The difficulty of this site is its mixture of charges. The antibody Fv has to settle on a patch of helices and loops where lysines and an arginine sit among aspartates and glutamates, with tyrosines between them. A side chain that suits one target residue may therefore repel the next. The target is the PIN domain-containing protein from Microgenomates group, possibly one domain of a longer protein. Every structure and every effect on binding described here is computed, not measured, so whether any of these antibodies really binds is unknown.

Target sequence: MDRVVLDTDTLIDYSKGYAPWIDTAMQTGSIRPVLPTIVIAEFFASKTLDDPYEIEVADRTFALFDRQDLTEPIAKTLGGLLRHKTYPVGAGTADLIIAATALSLQAPLATRNTAHFRSIPGLAFFPKVLP

Starting antibody, heavy chain (HC) then light chain (LC): VH: QVQLQESGPGLVKPSETLSLTCAVSGYSIRFRGSWGWIRQPPGKGLEWIGSIVNTILTSYNPSLKSRVTISVDTSKNQFSLKLSSVTAADTAVYYCAGNRGSGDTFQNWGQGTLVTVSS VL: QSVLTQPPSVSAAPGQKVTISCSGSSSNIGKYEVSWYQQLPGTAPKRLIYDNNKRPSGIPDRFSGSKSGTSATLGITGLQTGDEADYYCGTYGKGRLMVFGGGTKLEIK

Folding the sequences together gives this model.
């Protein structure tokens, strides 16, 4: 069962019903989506998450995925990206953590923003995540 | 493609319970989703009645809450509306609508069914 | 008496531009995302805009949405006679209590 790492926009799209391929993949067992916990932080930045109803909806969504913390091995991978500057100009810290997670897990990244990640050596992409 | 279709009686007597069912095709509602009922009295605007998210989390229009139940039958891939103690003011076109995610908008709508409350 | 206030009607000529406003409050539009629905005569509503300014697949780019403060706006350019319809804004409030605006009738003259 192949793992695929999700970025924040992919999770948001999924939560809103725009990424049905994720439901299909989980139902068939063909891939196993992985959710980096930095993505949870970005998702929870929405002001609507002050509402307990929205928190419960979000938590039920997160529970569908294997969650991956920023572990020491992933942090070392991230450090290598920072040291060698092997990332595009303007890449944000969360993007780099997500990329380092995918690299450390040897898993492709599902993103609609491939330009943010394209120069990172060894990073594979899962087929299109379309709106 | 997700499709929704309302069914139920078009005529209901005052004080009885209005009962409608929405059949969903092209998506299994047991996975997740937001499913709701909206009504439109003749010549008037849209009024949200209520929704159910992920088969369990309900929300209801406060003005109707004491009379409304929304439920899901996952084995039939349907969700339902019951509105008790109806009056002529409940005469409207009733729409079911849904979102296959847990989002806050309705992506797909049924065609609507007119329910008349009359003696 | 709608929580979200829309003008009752707007009119414009074919090929022109129109905007439709939706006024709410800090507890709804100010905090939650806005959607817009088109209802052609005798038909069910259809979603035009979600997340304030995004278009579903199949909706032409002459439809646009924006939100500022506690108000939202639907813009329609290049008006066609087939755009004659009722238009509703919608949003959530606390607890996912959904509200619709009162609707705006667009007349093409």
């Amino acid at each position: 069962m192949d793992r695929v790492v999700l970025d924040t926009d992919t999770l948001i799209d999924y939560s809103k019903g725009y990424a049905p391929w994720i439901d299909t993949a989980m139902q068939t067992g063909s891939i196993r989506p992985v959710l980096p916990t930095i993505v949870i932080a970005e998702f929870f930045a929405s002001k609507t998450l002050d509402d307990p109803y929205e928190i419960e909806v979000a938590d039920r969504t997160f529970a569908l995925f294997d969650r991956q913390d920023l572990t020491e091995p992933i942090a070392k991978t991230l450090g290598g990206l920072l040291r060698h500057k092997t990332y595009p100009v303007g890449a944000g810290t969360a993007d780099l953590i997500i990329a380092a997670t995918a690299l450390s897990l040897q898993a492709p990244l599902a993103t609609r923003n491939t330009a943010h990640f394209r120069s990172i050596p060894g990073l594979a992409f899962f087929p299109k995540v379309l709106p | 493609q997700v499709q929704l279709q309302e069914s139920g009686p078009g005529l209901v007597k005052p004080s009885e319970t209005l009962s409608l069912t929405c059949a969903v095709s092209g998506y299994s509602i047991r996975f997740r989703g937001s499913w709701g009922w909206i009504r439109q009295p003749p010549g008037k605007g849209l009024e949200w009645i209520g929704s159910i998210v992920n088969t369990i989390l309900t929300s209801y229009n406060p003005s109707l809450k004491s009379r409304v139940t929304i439920s899901v039958d996952t084995s039939k891939n349907q969700f339902s509306l019951k509105l008790s103690s109806v009056t002529a003011a409940d005469t409207a076109v009733y729409y079911c609508a849904g979102n296959r995610g847990s989002g806050d908008t309705f992506q797909n709508w049924g065609q609507g069914t007119l329910v008349t409350v009359s003696s | 008496q709608s929580v979200l206030t829309q003008p009752p009607s707007v009119s414009a000529a074919p090929g022109q531009k129109v905007t439709i406003s939706c006024s709410g409050s800090s507890s709804n539009i100010g905090k939650y995302e806005v959607s817009w629905y088109q209802q052609l005569p005798g038909t069910a509503p259809k979603r035009l805009i979600y997340d304030n300014n995004k278009r579903p697949s199949g909706i032409p780019d002459r439809f646009s949405g924006s939100k500022s403060g506690t108000s939202a706006t639907l813009g329609i350019t290049g008006l066609q006679t087939g755009d004659e319809a009722d238009y509703y804004c919608g949003t959530y409030g606390k607890g996912r209590l959904m509200v619709f605006g009162g609707g705006t009738k667009l007349e093409i003259k």

Numbering runs sequentially along each chain. In the starting model, HC Arg32 pairs with target Asp23 and HC Ser102 hydrogen-bonds to target Ser15. Across the site, LC Glu33 and Asp51 pair with target Lys16, and LC Arg96 pairs with target Glu54. HC Leu57 rests against target Tyr53, Glu56 and Val57. This antibody is the first parent sequence.

### Mutant 1: HC Asn54 and Ile56

This mutant has leucine in place of HC Asn54 and arginine in place of HC Ile56. The pair is predicted to improve binding, and both mutations carry forward. The old side chains only graze target Arg60. Leu54 now lies against target Val57 and Arg60, probably a better use of a greasy surface than asparagine made. Arg56 also lies along Arg60 despite the like charge, so its own contribution is unclear.

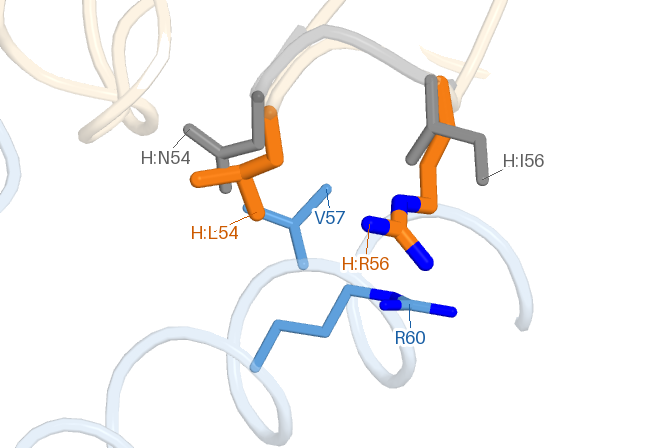
Leucine in place of HC Asn54 and arginine in place of HC Ile56 near target Val57 and Arg60, with old side chains gray, new ones orange and target residues blue. Only one of the repeated predictions is pictured each time, with dashes for its possible hydrogen bonds; the description keeps to bonds found in a majority of the models.

### Mutant 2: HC Leu54, Arg56 and Arg100

Here alanine stands in place of both HC Leu54 and HC Arg56, and lysine in place of HC Arg100. The modelled interaction gets weaker, so the parent sequence stays. Ala54 no longer reaches target Val57, Ala56 has little contact with target Arg60, and Lys100 loses most of Arg100's contact with target Gly17. The likeliest reason is lost side-chain surface, though the three mutations cannot be separated.

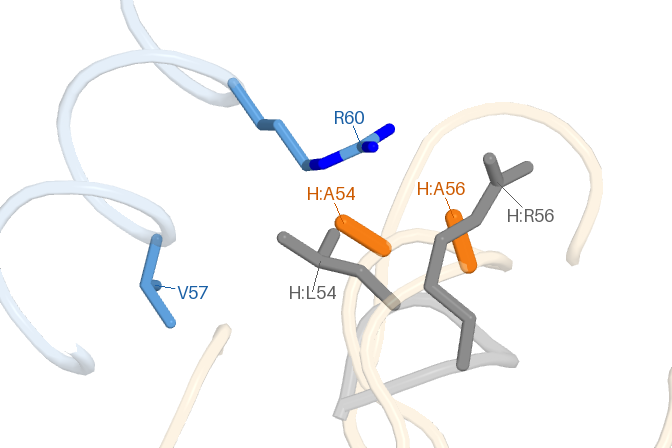
Alanine in place of HC Leu54 and HC Arg56, near target Val57 and Arg60.

### Mutant 3: HC Thr58 and LC Gly95

With leucine in place of HC Thr58 and lysine in place of LC Gly95, the mutant is expected to have reduced affinity and is set aside. The mutated sites themselves hardly explain this: residue 58 stays at the edge of target Tyr53, and the backbone of residue 95 keeps its hydrogen bond to target Asp51. The losses are nearby, where HC Ser59 leaves Tyr53 and LC Lys31 gives up its salt bridge with target Asp50. The bulkier side chains may disturb their neighbors.

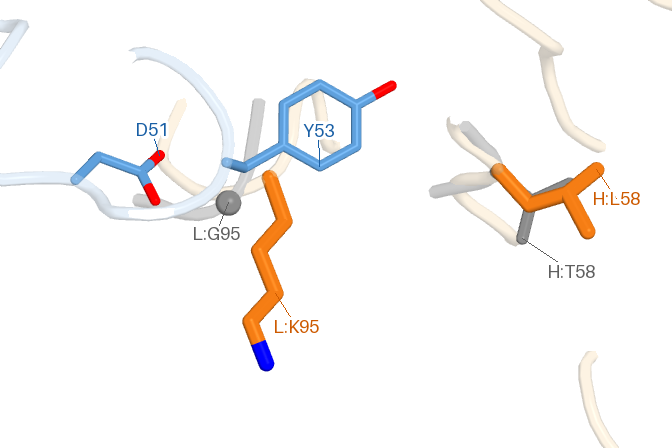
Leucine in place of HC Thr58 and lysine in place of LC Gly95, near target Tyr53 and Asp51.

### Mutant 4: HC Arg32, HC Arg56 and LC Arg96

Three arginines go at once: glycine replaces HC Arg32, isoleucine replaces HC Arg56 and glutamine replaces LC Arg96. The combination is predicted to be strongly deleterious, and the parent sequence is kept. In the parent, HC Arg32 pairs with target Asp23 and hydrogen-bonds to Tyr14, while LC Arg96 pairs with target Glu54. The mutant has no dependable modelled arrangement, so its new contacts cannot be read. Loss of positive charge facing two target acids is a plausible cause.

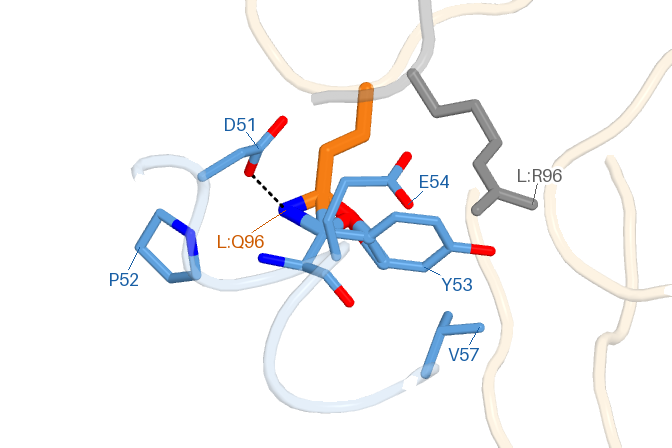
Glutamine in place of LC Arg96, near target Tyr53, Glu54 and Val57.

### Mutant 5: HC Arg32, HC Gly103 and LC Leu97

Asparagine in place of HC Arg32, serine in place of HC Gly103 and valine in place of LC Leu97 are together predicted to be beneficial, and become part of the parent sequence. Asn32 gives up the salt bridge with target Asp23, but its side chain still hydrogen-bonds to the backbone of target Tyr14 and its own backbone now bonds to Asp23. Ser103 keeps the backbone pairing with target Ser15 and adds side-chain hydrogen bonds there. Residue 97 has no lasting target contact before or after. The added polar contacts at Ser15 may help, but no single mutation is isolated.

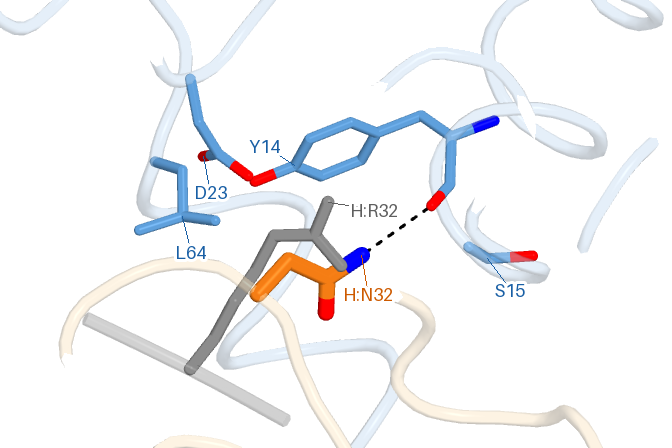
Asparagine in place of HC Arg32, near target Tyr14 and Asp23.

### Mutant 6: HC Ser59, Arg100 and Ser102

This mutant combines aspartate in place of HC Ser59, leucine in place of HC Arg100 and arginine in place of HC Ser102. Affinity is expected to fall sharply, so none is kept. In the parent, Ser59 touches target Tyr53, Arg100 lies on target Pro20, and the backbone of Ser102 pairs with that of target Ser15. The model offers no reliable replacement contacts. Arginine's bulk where Ser102 sits close to Ser15 is one possible reason.

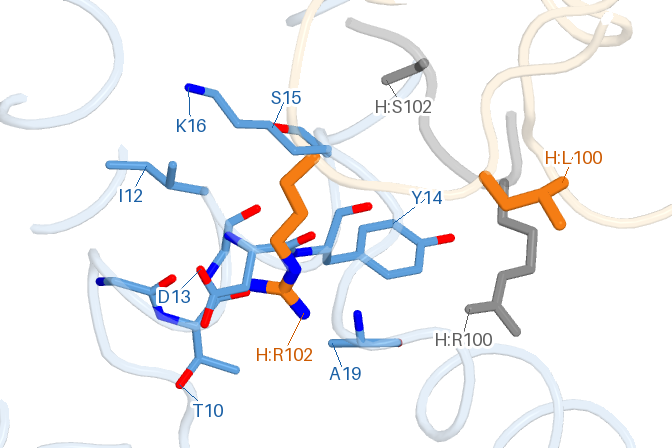
Leucine in place of HC Arg100 and arginine in place of HC Ser102, laid onto the earlier pose near target Ser15 and Lys16.

### Mutant 7: HC Thr58, LC Gly30 and LC Arg96

Methionine takes the place of HC Thr58, glutamate that of LC Gly30 and leucine that of LC Arg96. The modelled interaction gets much weaker, and the parent sequence stands. Arg96 had paired with target Glu54 and lain against Tyr53 and Val57, while the backbone of Gly30 held target Lys47. Again no trustworthy pose emerges. Leucine cannot replace arginine's charge beside Glu54, which may contribute, but the other two mutations could matter as well.

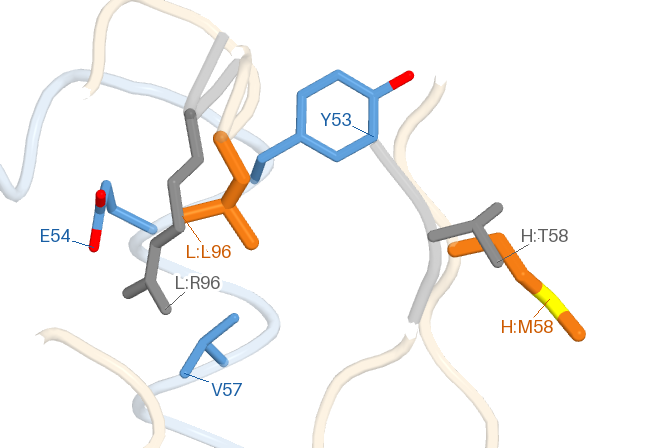
Methionine in place of HC Thr58 and leucine in place of LC Arg96, near target Tyr53, Glu54 and Val57.

### Mutant 8: HC Arg100

Lysine in place of HC Arg100, this time alone, is predicted to be neutral, and the parent sequence keeps its arginine. Both side chains lie against target Pro20. The one recorded loss is elsewhere, a hydrogen bond between HC Tyr27 and target Asp23. Lysine probably serves as well because it is also long and positively charged.

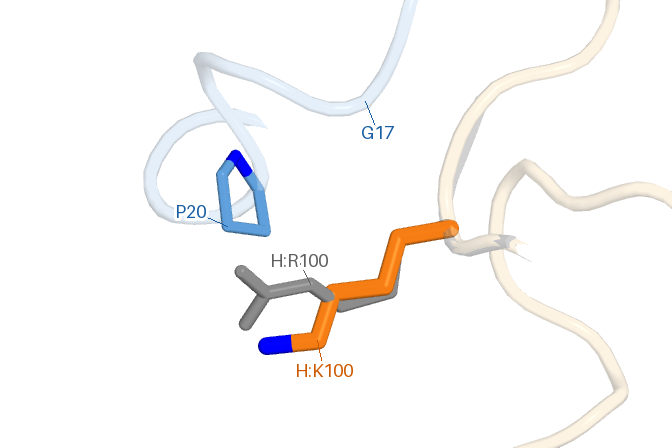
Lysine in place of HC Arg100, near target Gly17 and Pro20.

### Mutant 9: HC Phe31, HC Asn32 and LC Tyr32

The mutations are tyrosine in place of HC Phe31, aspartate in place of HC Asn32 and phenylalanine in place of LC Tyr32. Together they are predicted to impair binding severely, and are dropped. Asp32 still touches target Tyr14 but loses the hydrogen bonds to Tyr14 and Asp23. Tyr31 keeps target Gln27 but leaves Asp23, and LC Phe32 loses a hydrogen bond to target Asp51. A new negative charge near Asp23 may be part of the problem.

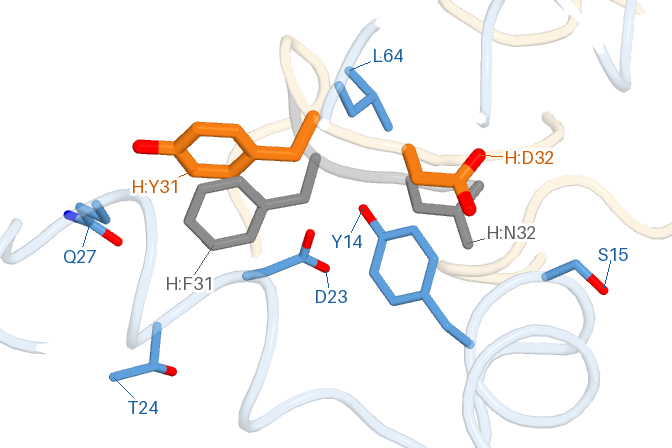
Tyrosine in place of HC Phe31 and aspartate in place of HC Asn32, near target Tyr14, Asp23 and Gln27.

### Mutant 10: HC Ser103 and LC Lys31

For aspartate in place of HC Ser103 with serine in place of LC Lys31, the prediction is weaker binding, and the parent sequence continues. Asp103 loses all of Ser103's hydrogen bonds to target Ser15. LC Ser31 loses contact with target Lys47 and Thr48, along with the salt bridge to Asp50. Serine's lack of charge explains that last loss, but the share of each mutation is unknown.

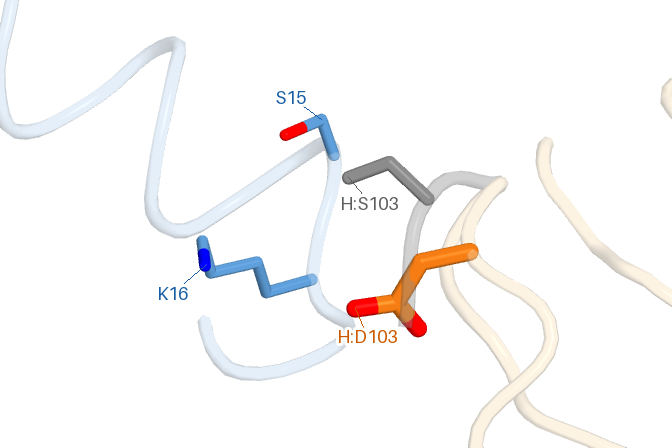
Aspartate in place of HC Ser103, near target Ser15 and Lys16.

### Mutant 11: HC Asp104

Asparagine in place of HC Asp104 is a single mutation, and it is predicted to be deleterious; the aspartate stays. Asp104 lies against target Lys16 and hydrogen-bonds to target Tyr18, whereas Asn104 has no lasting contact. Neighboring Ser103 also loses its hydrogen bonds to target Ser15. Removing a negative charge near Lys16 is the simplest explanation.

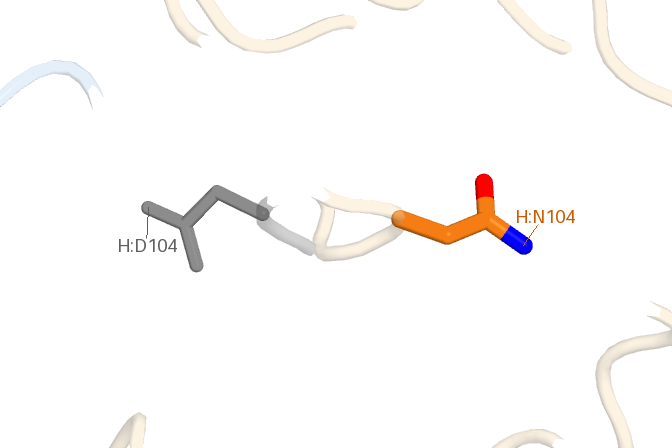
Asparagine in place of HC Asp104, with the old binder laid onto the new pose and no target residue close enough to be drawn.

### Mutant 12: HC Ser103 and LC Glu33

Arginine in place of HC Ser103 and glutamine in place of LC Glu33 are together expected to reduce affinity, so the parent sequence is unchanged. Arg103 keeps the backbone pairing with target Ser15 and reaches target Phe43, but Ser103's side-chain hydrogen bonds are gone. Gln33 no longer holds target Lys16. Being uncharged, glutamine cannot form that salt bridge, a likely but unisolated part of the loss.

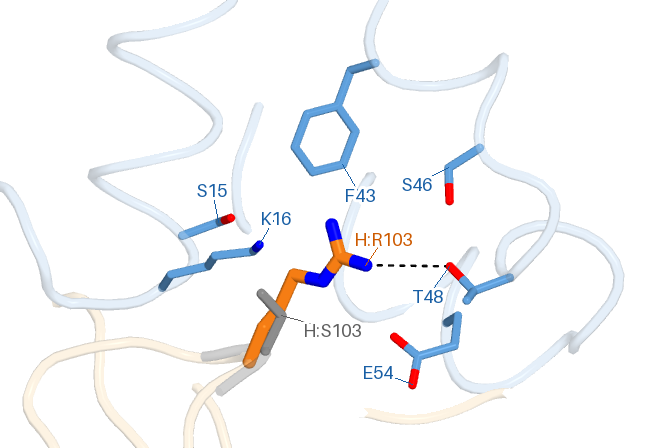
Arginine in place of HC Ser103, near target Ser15, Lys16 and Phe43.

### Mutant 13: HC Asn99

Glycine in place of HC Asn99, made alone, is predicted to enhance affinity and joins the parent sequence. Asn99 only brushes target Lys16 and Gly17, and Gly99 has no lasting contact, so the gain is not a direct one. Elsewhere, HC Arg100 now meets Gly17, and LC Tyr32 both touches and hydrogen-bonds to target Glu54. Glycine's small size may let the loop settle better, though the contacts do not prove it.

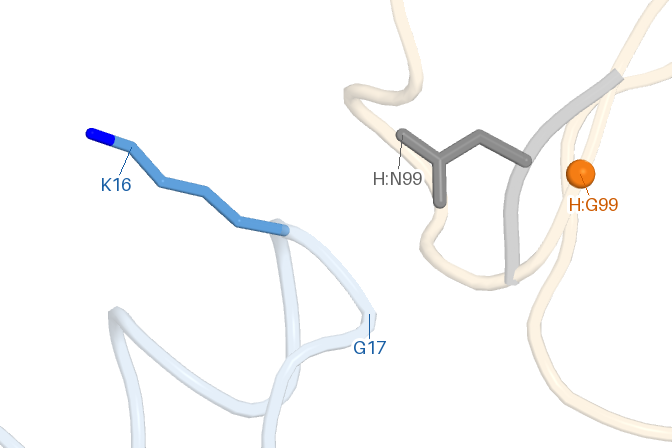
Glycine in place of HC Asn99, near target Lys16 and Gly17.

### Mutant 14: LC Tyr32

Lysine in place of LC Tyr32, again a lone mutation, makes the modelled interaction weaker, and the tyrosine is retained. Lys32 gains a salt bridge with target Glu54 but gives up contact with target Thr48. Nearby, LC Lys31 loses its salt bridge with target Asp50. The new charge pair apparently does not repay the lost aromatic surface.

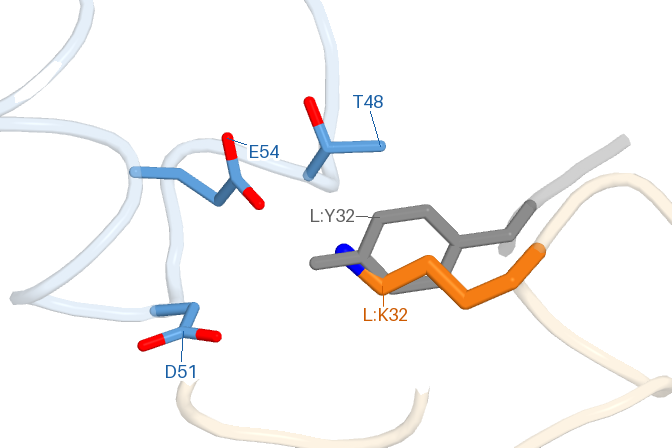
Lysine in place of LC Tyr32, near target Thr48, Asp51 and Glu54.

### Mutant 15: HC Gln107

Glutamate in place of HC Gln107 leaves predicted binding essentially unchanged, and the parent sequence keeps glutamine. Neither side chain has a lasting target contact, which fits the result. HC Arg100 does lose its contact with target Gly17, at no visible cost.

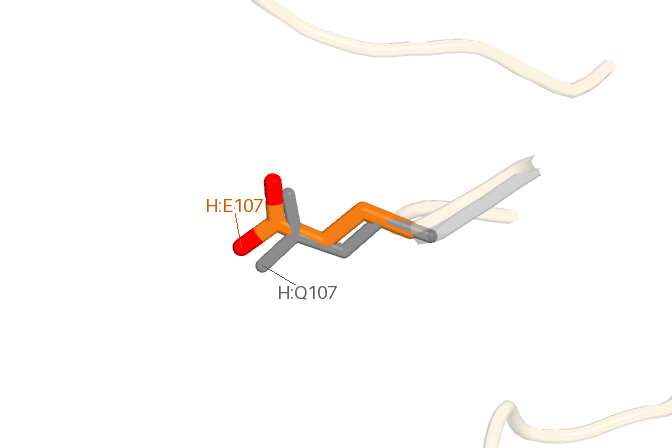
Glutamate in place of HC Gln107, with no target residue close enough to be drawn.

### Mutant 16: HC Tyr27, Leu54 and Arg100

Arginine in place of HC Tyr27 is joined by glutamate in place of both HC Leu54 and HC Arg100. The trio is predicted to impair binding, and the parent sequence remains. Arg27 shifts from the edge of target Asp23 to that of Pro20, Glu54 has only slight contact with target Arg60 and Thr61, and Glu100 loses Arg100's firmer hold on Gly17 and Pro20. Reversing the charge at 100 may hurt, but the mutations are not separated.

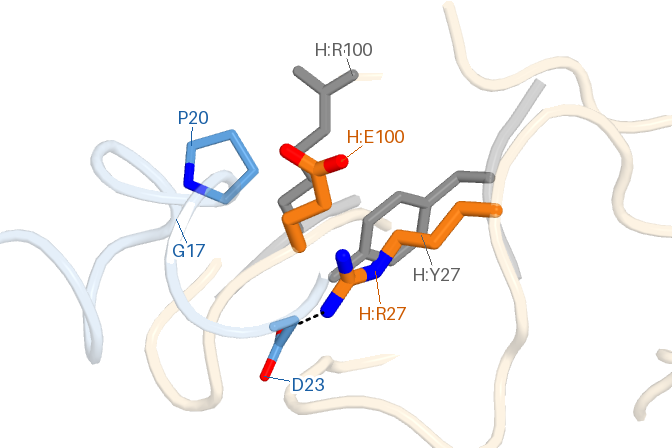
Arginine in place of HC Tyr27 and glutamate in place of HC Arg100, near target Gly17, Pro20 and Asp23.

### The best sequence and what this target wants

Best antibody, HC then LC: VH: QVQLQESGPGLVKPSETLSLTCAVSGYSIRFNGSWGWIRQPPGKGLEWIGSIVLTRLTSYNPSLKSRVTISVDTSKNQFSLKLSSVTAADTAVYYCAGGRGSSDTFQNWGQGTLVTVSS VL: QSVLTQPPSVSAAPGQKVTISCSGSSSNIGKYEVSWYQQLPGTAPKRLIYDNNKRPSGIPDRFSGSKSGTSATLGITGLQTGDEADYYCGTYGKGRVMVFGGGTKLEIK

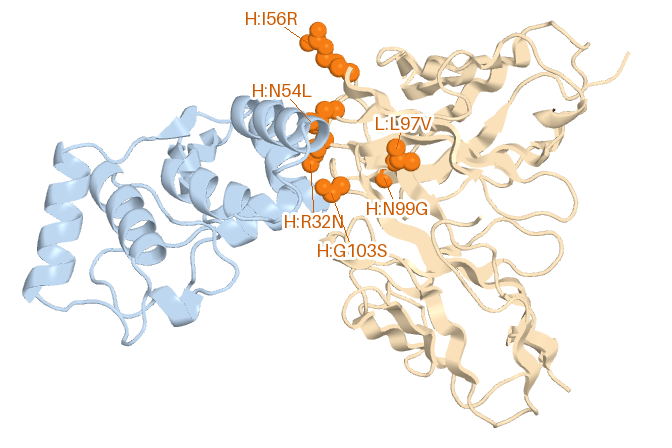
The whole final complex, with the target pale blue, the binder pale orange and the side chains that differ from the start shown as orange spheres.

The best sequence overall is the one completed by glycine at HC 99, and it is predicted to bind far better than the starting antibody. It also carries HC Leu54, Arg56, Asn32 and Ser103, and LC Val97.

The predictions favor matching each charged patch with its opposite. On LC, that means a positive side chain at 96 for target Glu54, a lysine at 31 for Asp50, and acids at 33 and 51 for Lys16. Replacements at 96, 33 and 31 all accompany losses, though always in company, and 51 is untested. LC 32 wants tyrosine; there, lysine alone is worse.

On HC, position 100 accepts arginine or lysine, while leucine and glutamate appear only in weaker combinations. Asp104 is worth keeping, since asparagine alone is worse. Small, polar Ser103 suits target Ser15 better than aspartate or arginine appears to, and at 32 asparagine looks safer than glycine or aspartate. Glycine is favored at 99, and 107 tolerates change. Leu54 and Arg56 work as a pair, with their separate shares unknown. Larger greasy residues at 58 are best avoided, with the caution that they too were only tried alongside other mutations.